# Mutations in a minibinder against a Vibrio HipA-domain protein

The target is a HipA N-terminal subdomain 1 domain-containing protein from Vibrio.

Target sequence, possibly a single domain of the protein: MSQHRFQSQNNQLHVLCGWDRPLQGFFLVIDRDGTFESTPIYSNLYEDTPHPKTFDGFAVVLARFGIDMPSGLLEALASDKALNTGNSINRWT

Starting minibinder: NKKKKLSQAEWEKKIDPKEEEKLLNQIKEILRKEGQPEKAIDRIKEAMRIIKENSESLKEAEEALRNFIFYNFRLSEKSSEKVRKLLDKLFKQ

Computed backbone of the complex, before any changes:
């Protein structure tokens, strides 16, 4: 799966998102940065459609948590889907 | 390259359905003991089905299920070891 990792602007939240080639869908996981908790604050697995074919719904989730997406993230995610990208790791600042 | 996916019969030769159910249930029980959300645990069966439909090999399917579990669940080191051993068993066919 492609992995895109970044922190919220206040450095309190860690975001992992990407395109999962075997599951043929996007994913989003949000954790509290600097802590090891028993569950993520948000997981795509709680959605009725856990691996959607577009990222738009997850962009709404990020906005609800007050998290700005790094510049270029949406383009990279669209490219990952279009290319059906396998394993990759990307960190955004 | 046009025949990359395995048929259901080919998957059943690689992973016995009864053994698969047994090992997945053992993984789910470990996740339950770690206090992981039942809604997320309940996604594992559907995730395995989708992974088989979209994977071209045992190796790809193993990596996909491993990623699904370890990115979506939070486990102690001891429980993580137990889950890794069960995944090794499941895909050693």
């Amino acid at each position: 799966m492609s992995q895109h990792r970044f922190q919220s602007q206040n450095n309190q939240l860690h975001v992992l998102c990407g395109w999962d080639r075997p599951l043929q869908g996007f994913f989003l996981v949000i954790d509290r940065d600097g802590t090891f908790e028993s569950t993520p604050i948000y997981s795509n697995l709680y959605e009725d459609t856990p691996h959607p074919k577009t990222f738009d719904g997850f962009a709404v989730v990020l906005a609800r948590f007050g998290i700005d997406m790094p510049s270029g993230l949406l383009e990279a995610l669209a490219s990952d889907k279009a290319l059906n990208t396998g394993n990759s790791i990307n960190r955004w600042t | 390259n046009k025949k990359k996916k395995l048929s259901q019969a080919e998957w059943e030769k690689k992973i016995d359905p009864k053994e698969e159910e047994k090992l997945l249930n053992q993984i789910k029980e470990i996740l339950r003991k770690e206090g992981q959300p039942e809604k997320a645990i309940d996604r594992i069966k559907e995730a395995m089905r989708i992974i088989k439909e979209n994977s071209e090999s045992l190796k790809e399917a193993e990596e996909a299920l491993r990623n699904f579990i370890f990115y979506n669940f939070r486990l102690s080191e001891k429980s993580s070891e137990k889950v890794r051993k069960l995944l090794d068993k499941l895909f050693k066919q």

All structures and changes in binding described here come from prediction, not measurement.

## Q36I

Binder Q36 lies in a loop and hydrogen-bonds to the backbone of target S38. It would seem that Q36I leaves predicted affinity about where it was, so the starting design remains the running best. Isoleucine cannot make that side-chain bond and only grazes target Y46. Nearby contacts shift, with binder K39 gaining a salt bridge to target D48, and the gains and losses may cancel.

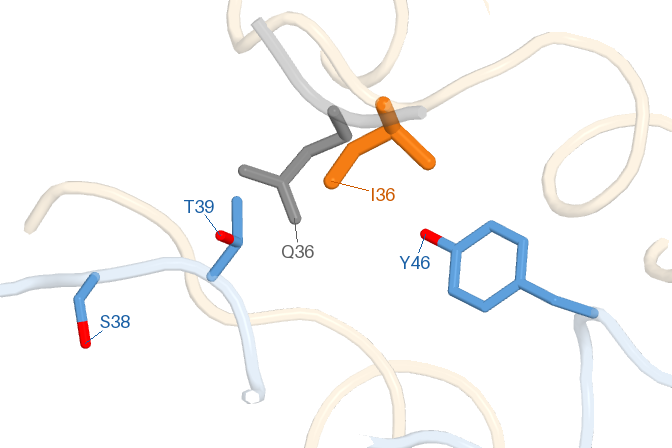
Q36I beside target S38, T39 and Y46, with the old side chain in gray, the new one in orange and target residues in blue. Throughout, dashed lines are the polar contacts of just the one model drawn; the text goes by what most predictions agree on, which may be fewer bonds.

## E60M

Binder E60, in helix 4, forms a salt bridge with target R21. Following E60M, the target is predicted to be bound about as well as by the running best, which stays unchanged. Methionine merely brushes target R21 and P22, and binder E63 loses its hydrogen bond to target N87, while the K39 bridge to target D48 appears again. The original charge pair seems dispensable.

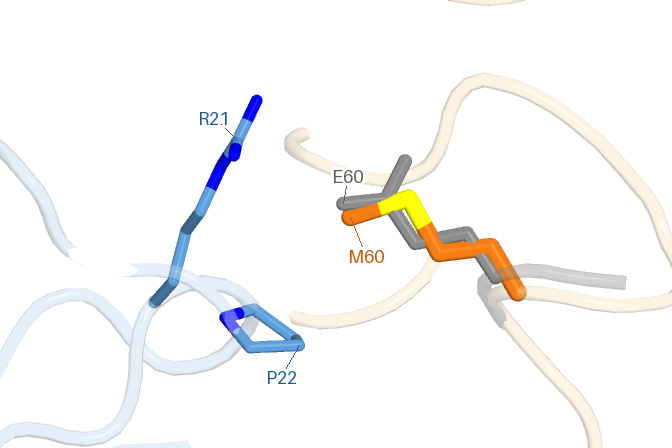
E60M with target R21 and P22.

## Y71K

Binder Y71, also in helix 4, rests against target M1, Q3 and L16 and hydrogen-bonds to Q3. Applied to this binder, Y71K yields a much tighter predicted complex and becomes the running best. Lysine lies along target M1 and F27 and forms a salt bridge with D20, while binder K39 pairs with target D48. The new charge may help, but so may replacing a bulky ring with a slender chain that fits this surface more easily.

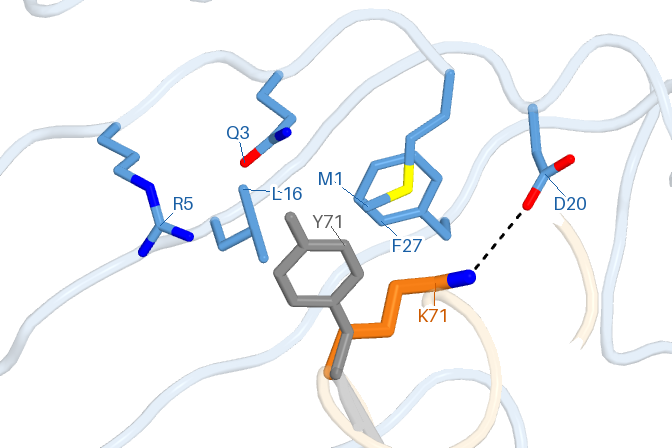
Y71K among target M1, Q3, R5, L16, D20 and F27.

## K28A, Q36I and K71T

Binder K28, in helix 2, has no lasting contact with the target; Q36 bonds to the target S38 backbone, and K71 meets target M1, F27 and D20. The predicted effect of these mutations together is strongly unfavorable, and they are discarded. A28 stays clear of the target, I36 skims target S38 and T39, and T71 touches target M1, L16 and F27 without the salt bridge. Binder N72 also loses a hydrogen bond to target S43, and binder R74 leaves target T39 and P40. This mutant alone cannot show which mutation is responsible.

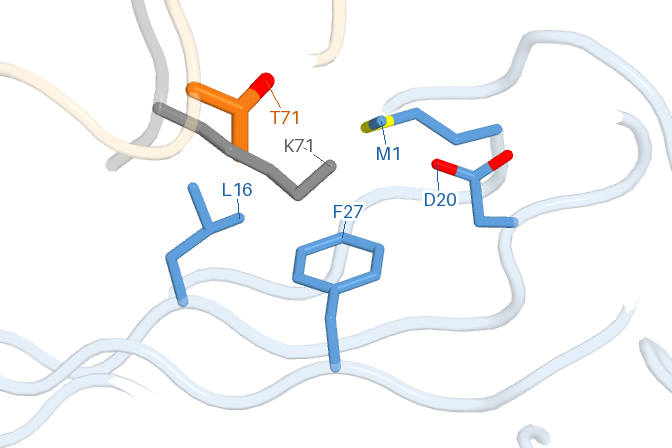
K71T with target M1, L16, D20 and F27.

## Q36R, A40L and R43S

Alongside Q36 and its bond to target S38, this mutant alters binder helix 3. There A40 touches target L45, and R43 hydrogen-bonds to the backbone of target L45 and E47 while lying against L45 and P50. For this variant, we would expect binding to be far weaker than that of the running best, which is retained. The prediction finds no reliable placement on the target, so new contacts cannot be described. Serine is probably too short to replace the arginine's bonds, although either other mutation could contribute.

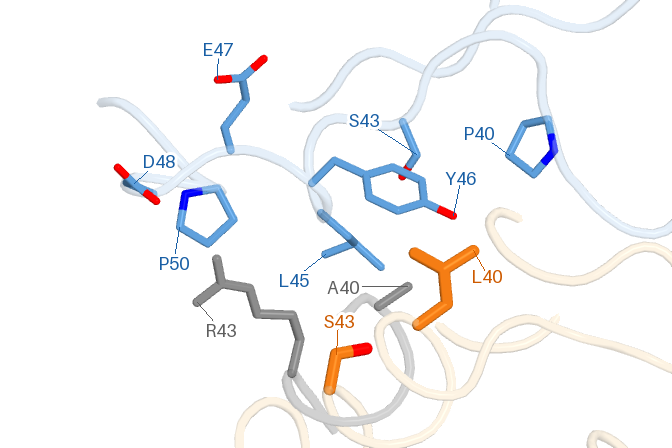
R43S and A40L with target P40, S43, L45, Y46, E47, D48 and P50.

## Q36I on the Y71K background

Binder Q36 still bonds to the target S38 backbone in the running best. It would seem that Q36I now leaves predicted affinity much lower, and it is not kept. Isoleucine hardly reaches target S38 and T39; binder P37 loses target T39, and binder R74 shifts from target T39 and P40 to E37. Glutamine may hold this edge of the interface in place, though the contacts do not fully explain why the starting design tolerates its loss. Q36I could by itself account for the decline seen alongside K28A and K71T.

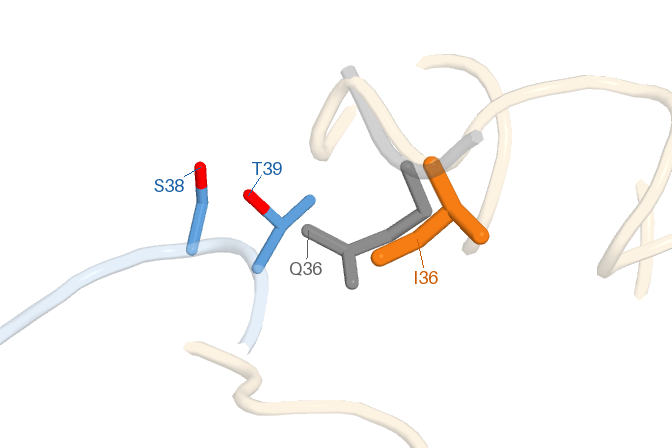
Q36I on the Y71K background, with target S38 and T39.

## A40M, R43K and E60M

Binder A40 touches target L45, R43 bonds to the backbone of target L45 and E47, and E60 by now only grazes target R21. Following these mutations, the target is predicted to be bound better than by the running best, and all are carried forward. M40 spreads across target S43, L45 and Y46, K43 preserves the backbone bonds, and M60 brushes target R21 and P22. Binder F68 also reaches target H51, and binder F73 meets target L45. Fuller burial around L45 is a plausible cause, but no mutation can be credited individually.

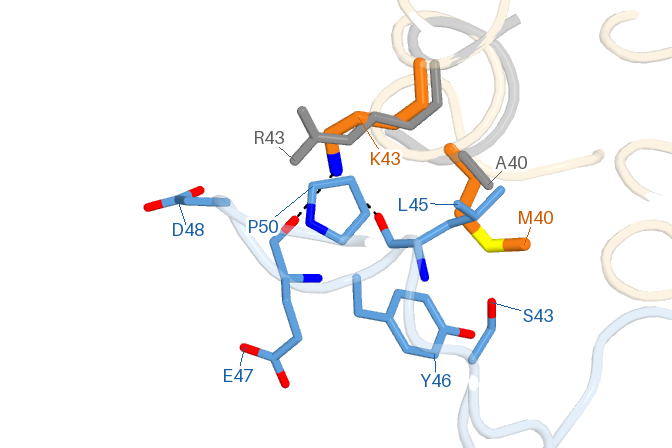
R43K and A40M with target S43, L45, Y46, E47, D48 and P50.

## Q36I on the background containing M40

The hydrogen bond from binder Q36 to the target S38 backbone persists in the new running best. Applied here, Q36I yields a looser predicted complex and is set aside. Isoleucine now settles against target T39, as does binder M40, but binder P37 loses T39 and binder F68 loses target L23. Nonpolar contact at this position apparently does not repay the loss of the glutamine.

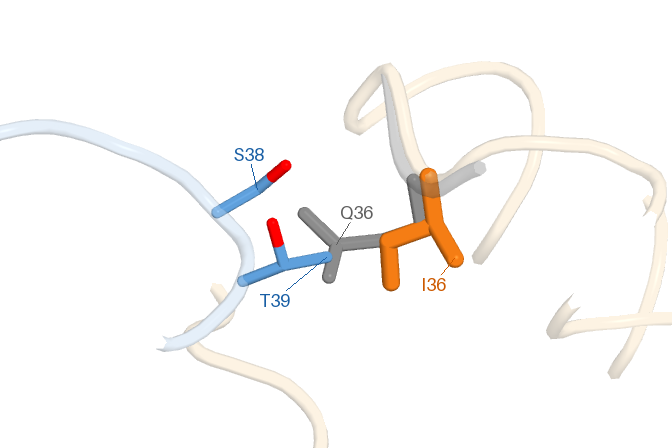
Q36I on the background containing M40, with target S38 and T39.

## F68L

Binder F68, in helix 4, contacts target L23, L45 and H51. The predicted effect of F68L is favorable, and this mutant becomes the running best. Leucine retains only target L45, but binder M60 now lies against target R21 and binder K71 against target L16. A smaller hydrophobic side chain may let the helix seat better along its length, even though that residue itself touches less.

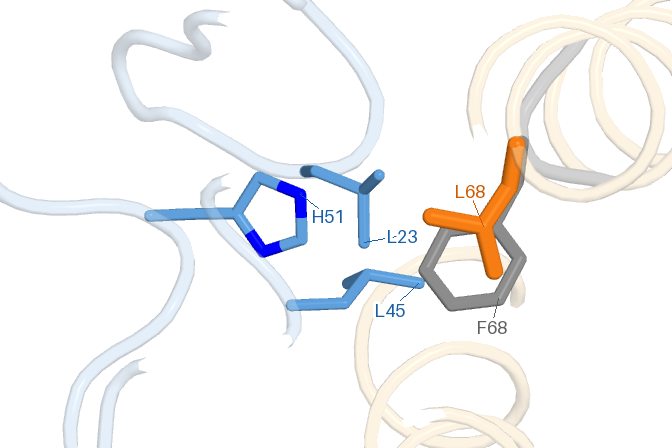
F68L with target L23, L45 and H51.

## N72M

Binder N72, in helix 4, hydrogen-bonds to target S43 and rests against L45. For the N72M variant, we would expect much weaker binding, so asparagine stays. Methionine reaches target F27, V29 and L45 but gives up the hydrogen bond. Binder K71 leaves target F27 and approaches the like-charged target R5, and binder K39 loses its bridge to target D48. The mutation probably both removes a useful polar contact and displaces the neighboring lysine.

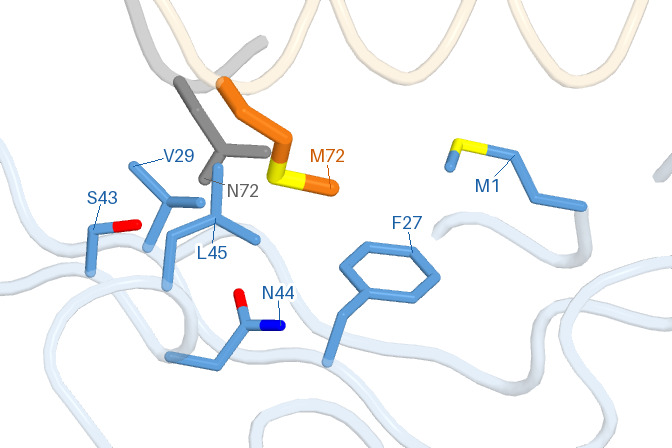
N72M with target M1, F27, V29, S43, N44 and L45.

## S55M

Binder S55, in a loop, makes only glancing contact with target P22. It would seem that S55M leaves predicted affinity lower, and it is dropped. Methionine does lie against target P22, but binder N54 and M60 lose their close fit to that proline, and M60 also leaves target R21. The larger side chain appears to crowd out existing contacts.

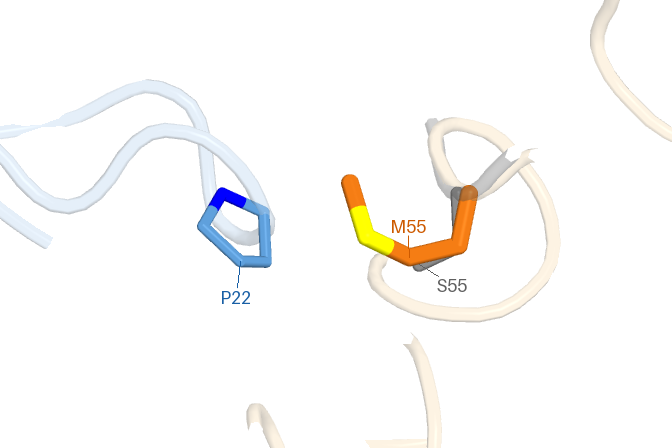
S55M beside target P22.

## M40A, I51Q and E56V

In binder helix 3, M40 covers target S43, L45 and Y46, and I51 touches target L23; the loop residue E56 has no persistent partner. Following these mutations, the target is predicted to be bound far worse than by the running best, which stands. A40 keeps target L45 and Y46 but not S43, and V56 stays off the interface. Q51 contacts target P22 and L23 and bonds to the P22 backbone, while binder N54 loses its own bond there. Reduced hydrophobic coverage and competition for P22 are both possible causes.

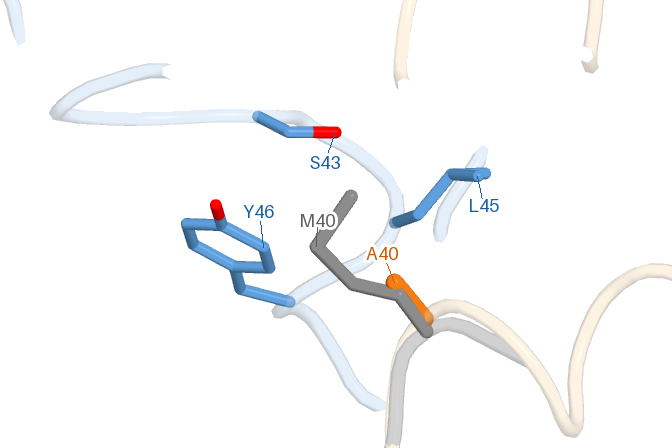
M40A with target S43, L45 and Y46.

## N72I

Here isoleucine replaces binder N72, the partner of target S43 and L45. Applied to the running best, N72I yields a much looser predicted complex and is not adopted. Isoleucine touches target V29 and L45, with no bond to S43. Binder K71 again moves toward target R5, this time losing both L16 and F27. The resemblance to N72M suggests that this site needs the compact polar amide more than added hydrophobic surface.

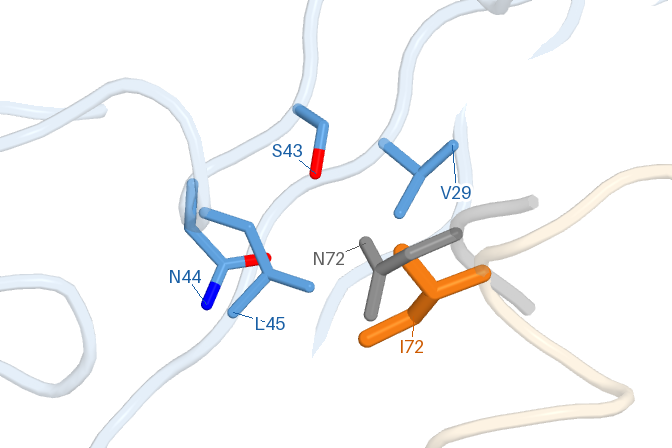
N72I with target V29, S43, N44 and L45.

## K43A, N54G and E56A

Binder K43 bonds to the backbone of target L45 and E47 and lies against L45 and P50. Binder N54, in helix 3, bonds to the target P22 backbone, while E56 has no regular contact. The predicted effect of the combination is strongly unfavorable, and the running best is unchanged. A43 keeps only its contact with target L45, G54 scarcely meets target P22, and A56 remains unengaged. Losing backbone hydrogen bonds at separate sites is a likely explanation, and glycine may also loosen the helix.

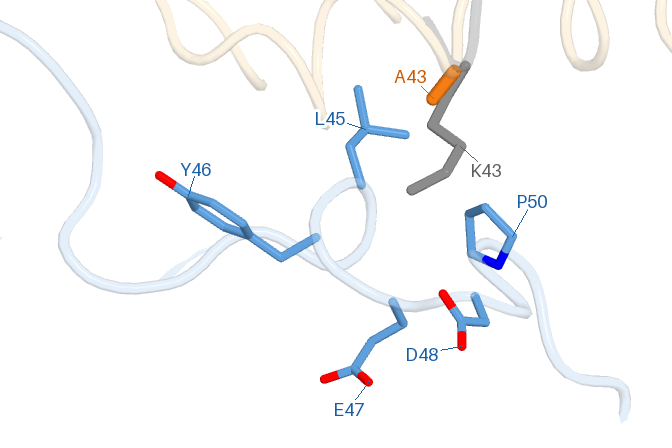
K43A with target L45, Y46, E47, D48 and P50.

## L68N

Binder L68 rests against target L45. For the L68N variant, we would expect weaker binding than that of the running best, so leucine is retained. Asparagine contacts target L23 instead, presumably a poor exchange that places a polar amide near hydrophobic side chains. Taken with F68L, this suggests that position 68 favors moderate size together with nonpolar character.

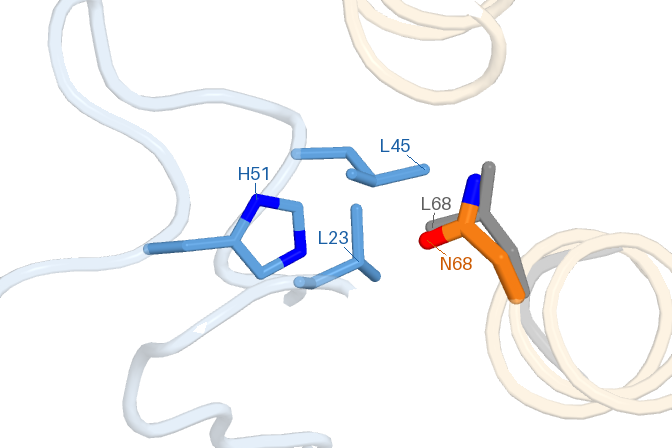
L68N with target L23, L45 and H51.

## K43A, E56A and E63Y

This mutant changes binder K43, which bonds to the target L45 and E47 backbone, the unengaged E56, and E63 in helix 4, which hydrogen-bonds to target N87. It would seem that the combination leaves predicted affinity far lower, and it is discarded. A43 again touches only target L45, A56 makes no contact, and Y63 just skims target N87. Binder M60 also loses target R21 and P22. Every mutant with a short residue at 43 fares badly, which implicates that position without isolating it.

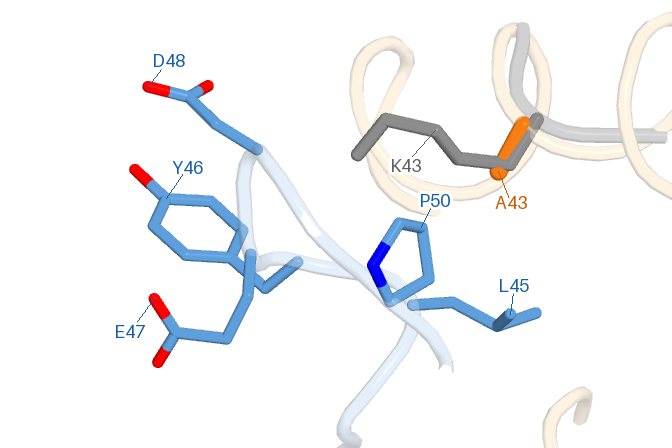
K43A, from the mutant containing E63Y, with target L45, Y46, E47, D48 and P50.

## K71T

In the running best, binder K71 lies against target M1, L16 and F27, and its earlier salt bridge to D20 is no longer seen. Following K71T, the target is predicted to be bound about as well as before, and lysine is kept. Threonine only lightly touches target M1, L16 and V29. Neither the charge nor the lysine's close contacts seem essential here, so the gain from Y71K may owe more to removing tyrosine.

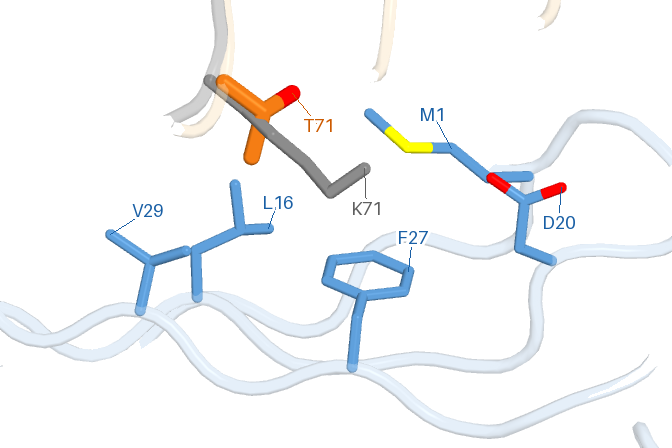
K71T with target M1, L16, D20, F27 and V29.

## K39H, M40I and N72T

Binder K39, in helix 3, lies against target Y46 and forms a salt bridge with D48. Binder M40 covers target S43, L45 and Y46, and N72 bonds to S43. Applied together, these mutations yield a much looser predicted complex and are not carried forward. H39 has no stable contact, I40 keeps target L45 and Y46, and T72 touches only L45. The D48 bridge and the contacts with S43 thus disappear together, and their individual costs cannot be separated.

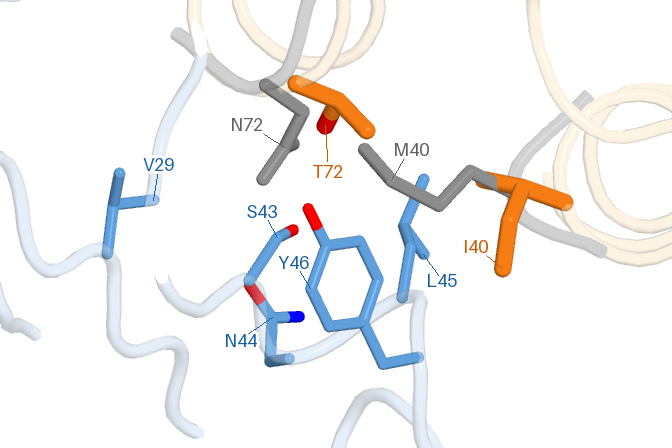
N72T and M40I with target V29, S43, N44, L45 and Y46.

## M40K

Binder M40 presents a nonpolar chain to target S43, L45 and Y46. The predicted effect of M40K is unfavorable, and methionine stays. Lysine reaches the same residues, but binder Q36 loses its bond to target S38, binder P37 leaves target T39, and binder K39 loses its bridge to target D48. A charge in this largely hydrophobic site probably unsettles the neighboring contacts, so length alone seems insufficient.

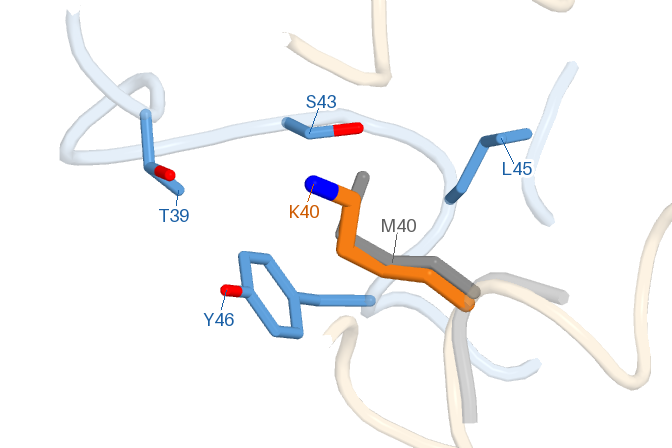
M40K with target T39, S43, L45 and Y46.

## The final design and the target's preferences

The best design overall carries A40M, R43K, E60M, F68L and Y71K. It is predicted to bind far better than the starting design, through a confidently modelled interface.

Final sequence: NKKKKLSQAEWEKKIDPKEEEKLLNQIKEILRKEGQPEKMIDKIKEAMRIIKENSESLKMAEEALRNLIFKNFRLSEKSSEKVRKLLDKLFKQ

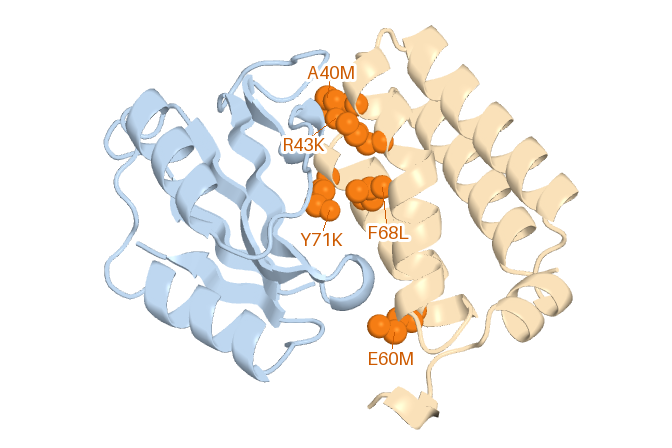
The whole final complex, with the target in pale blue, the binder in pale orange and side chains that differ from the start as orange spheres.

The predictions favor a binder that surrounds target L45 with well-fitted nonpolar side chains. A long, uncharged methionine suits binder position 40, and leucine at 68 does better than either phenylalanine or asparagine. Binder I50 and I51 cover target L23, while M60 and A64 meet target P22, although their individual benefits are not established.

Around these contacts, the predictions favor keeping particular polar groups: binder Q36 for the target S38 backbone, N72 for target S43, and a long basic residue at 43 for the backbone of target L45 and E47. The evidence for position 43 comes only from combined mutations, as does that for binder K39 with target D48 and binder N54 with target P22. At binder position 71, lysine is much preferred to tyrosine, and threonine serves about as well as lysine in the final background.

The changes to avoid are hydrophobic replacements at binder positions 36 and 72, lysine at 40, added bulk at 55 and, probably, short side chains at 43. On this target, a mutation's own new contacts appear to matter less than whether its neighbors keep theirs.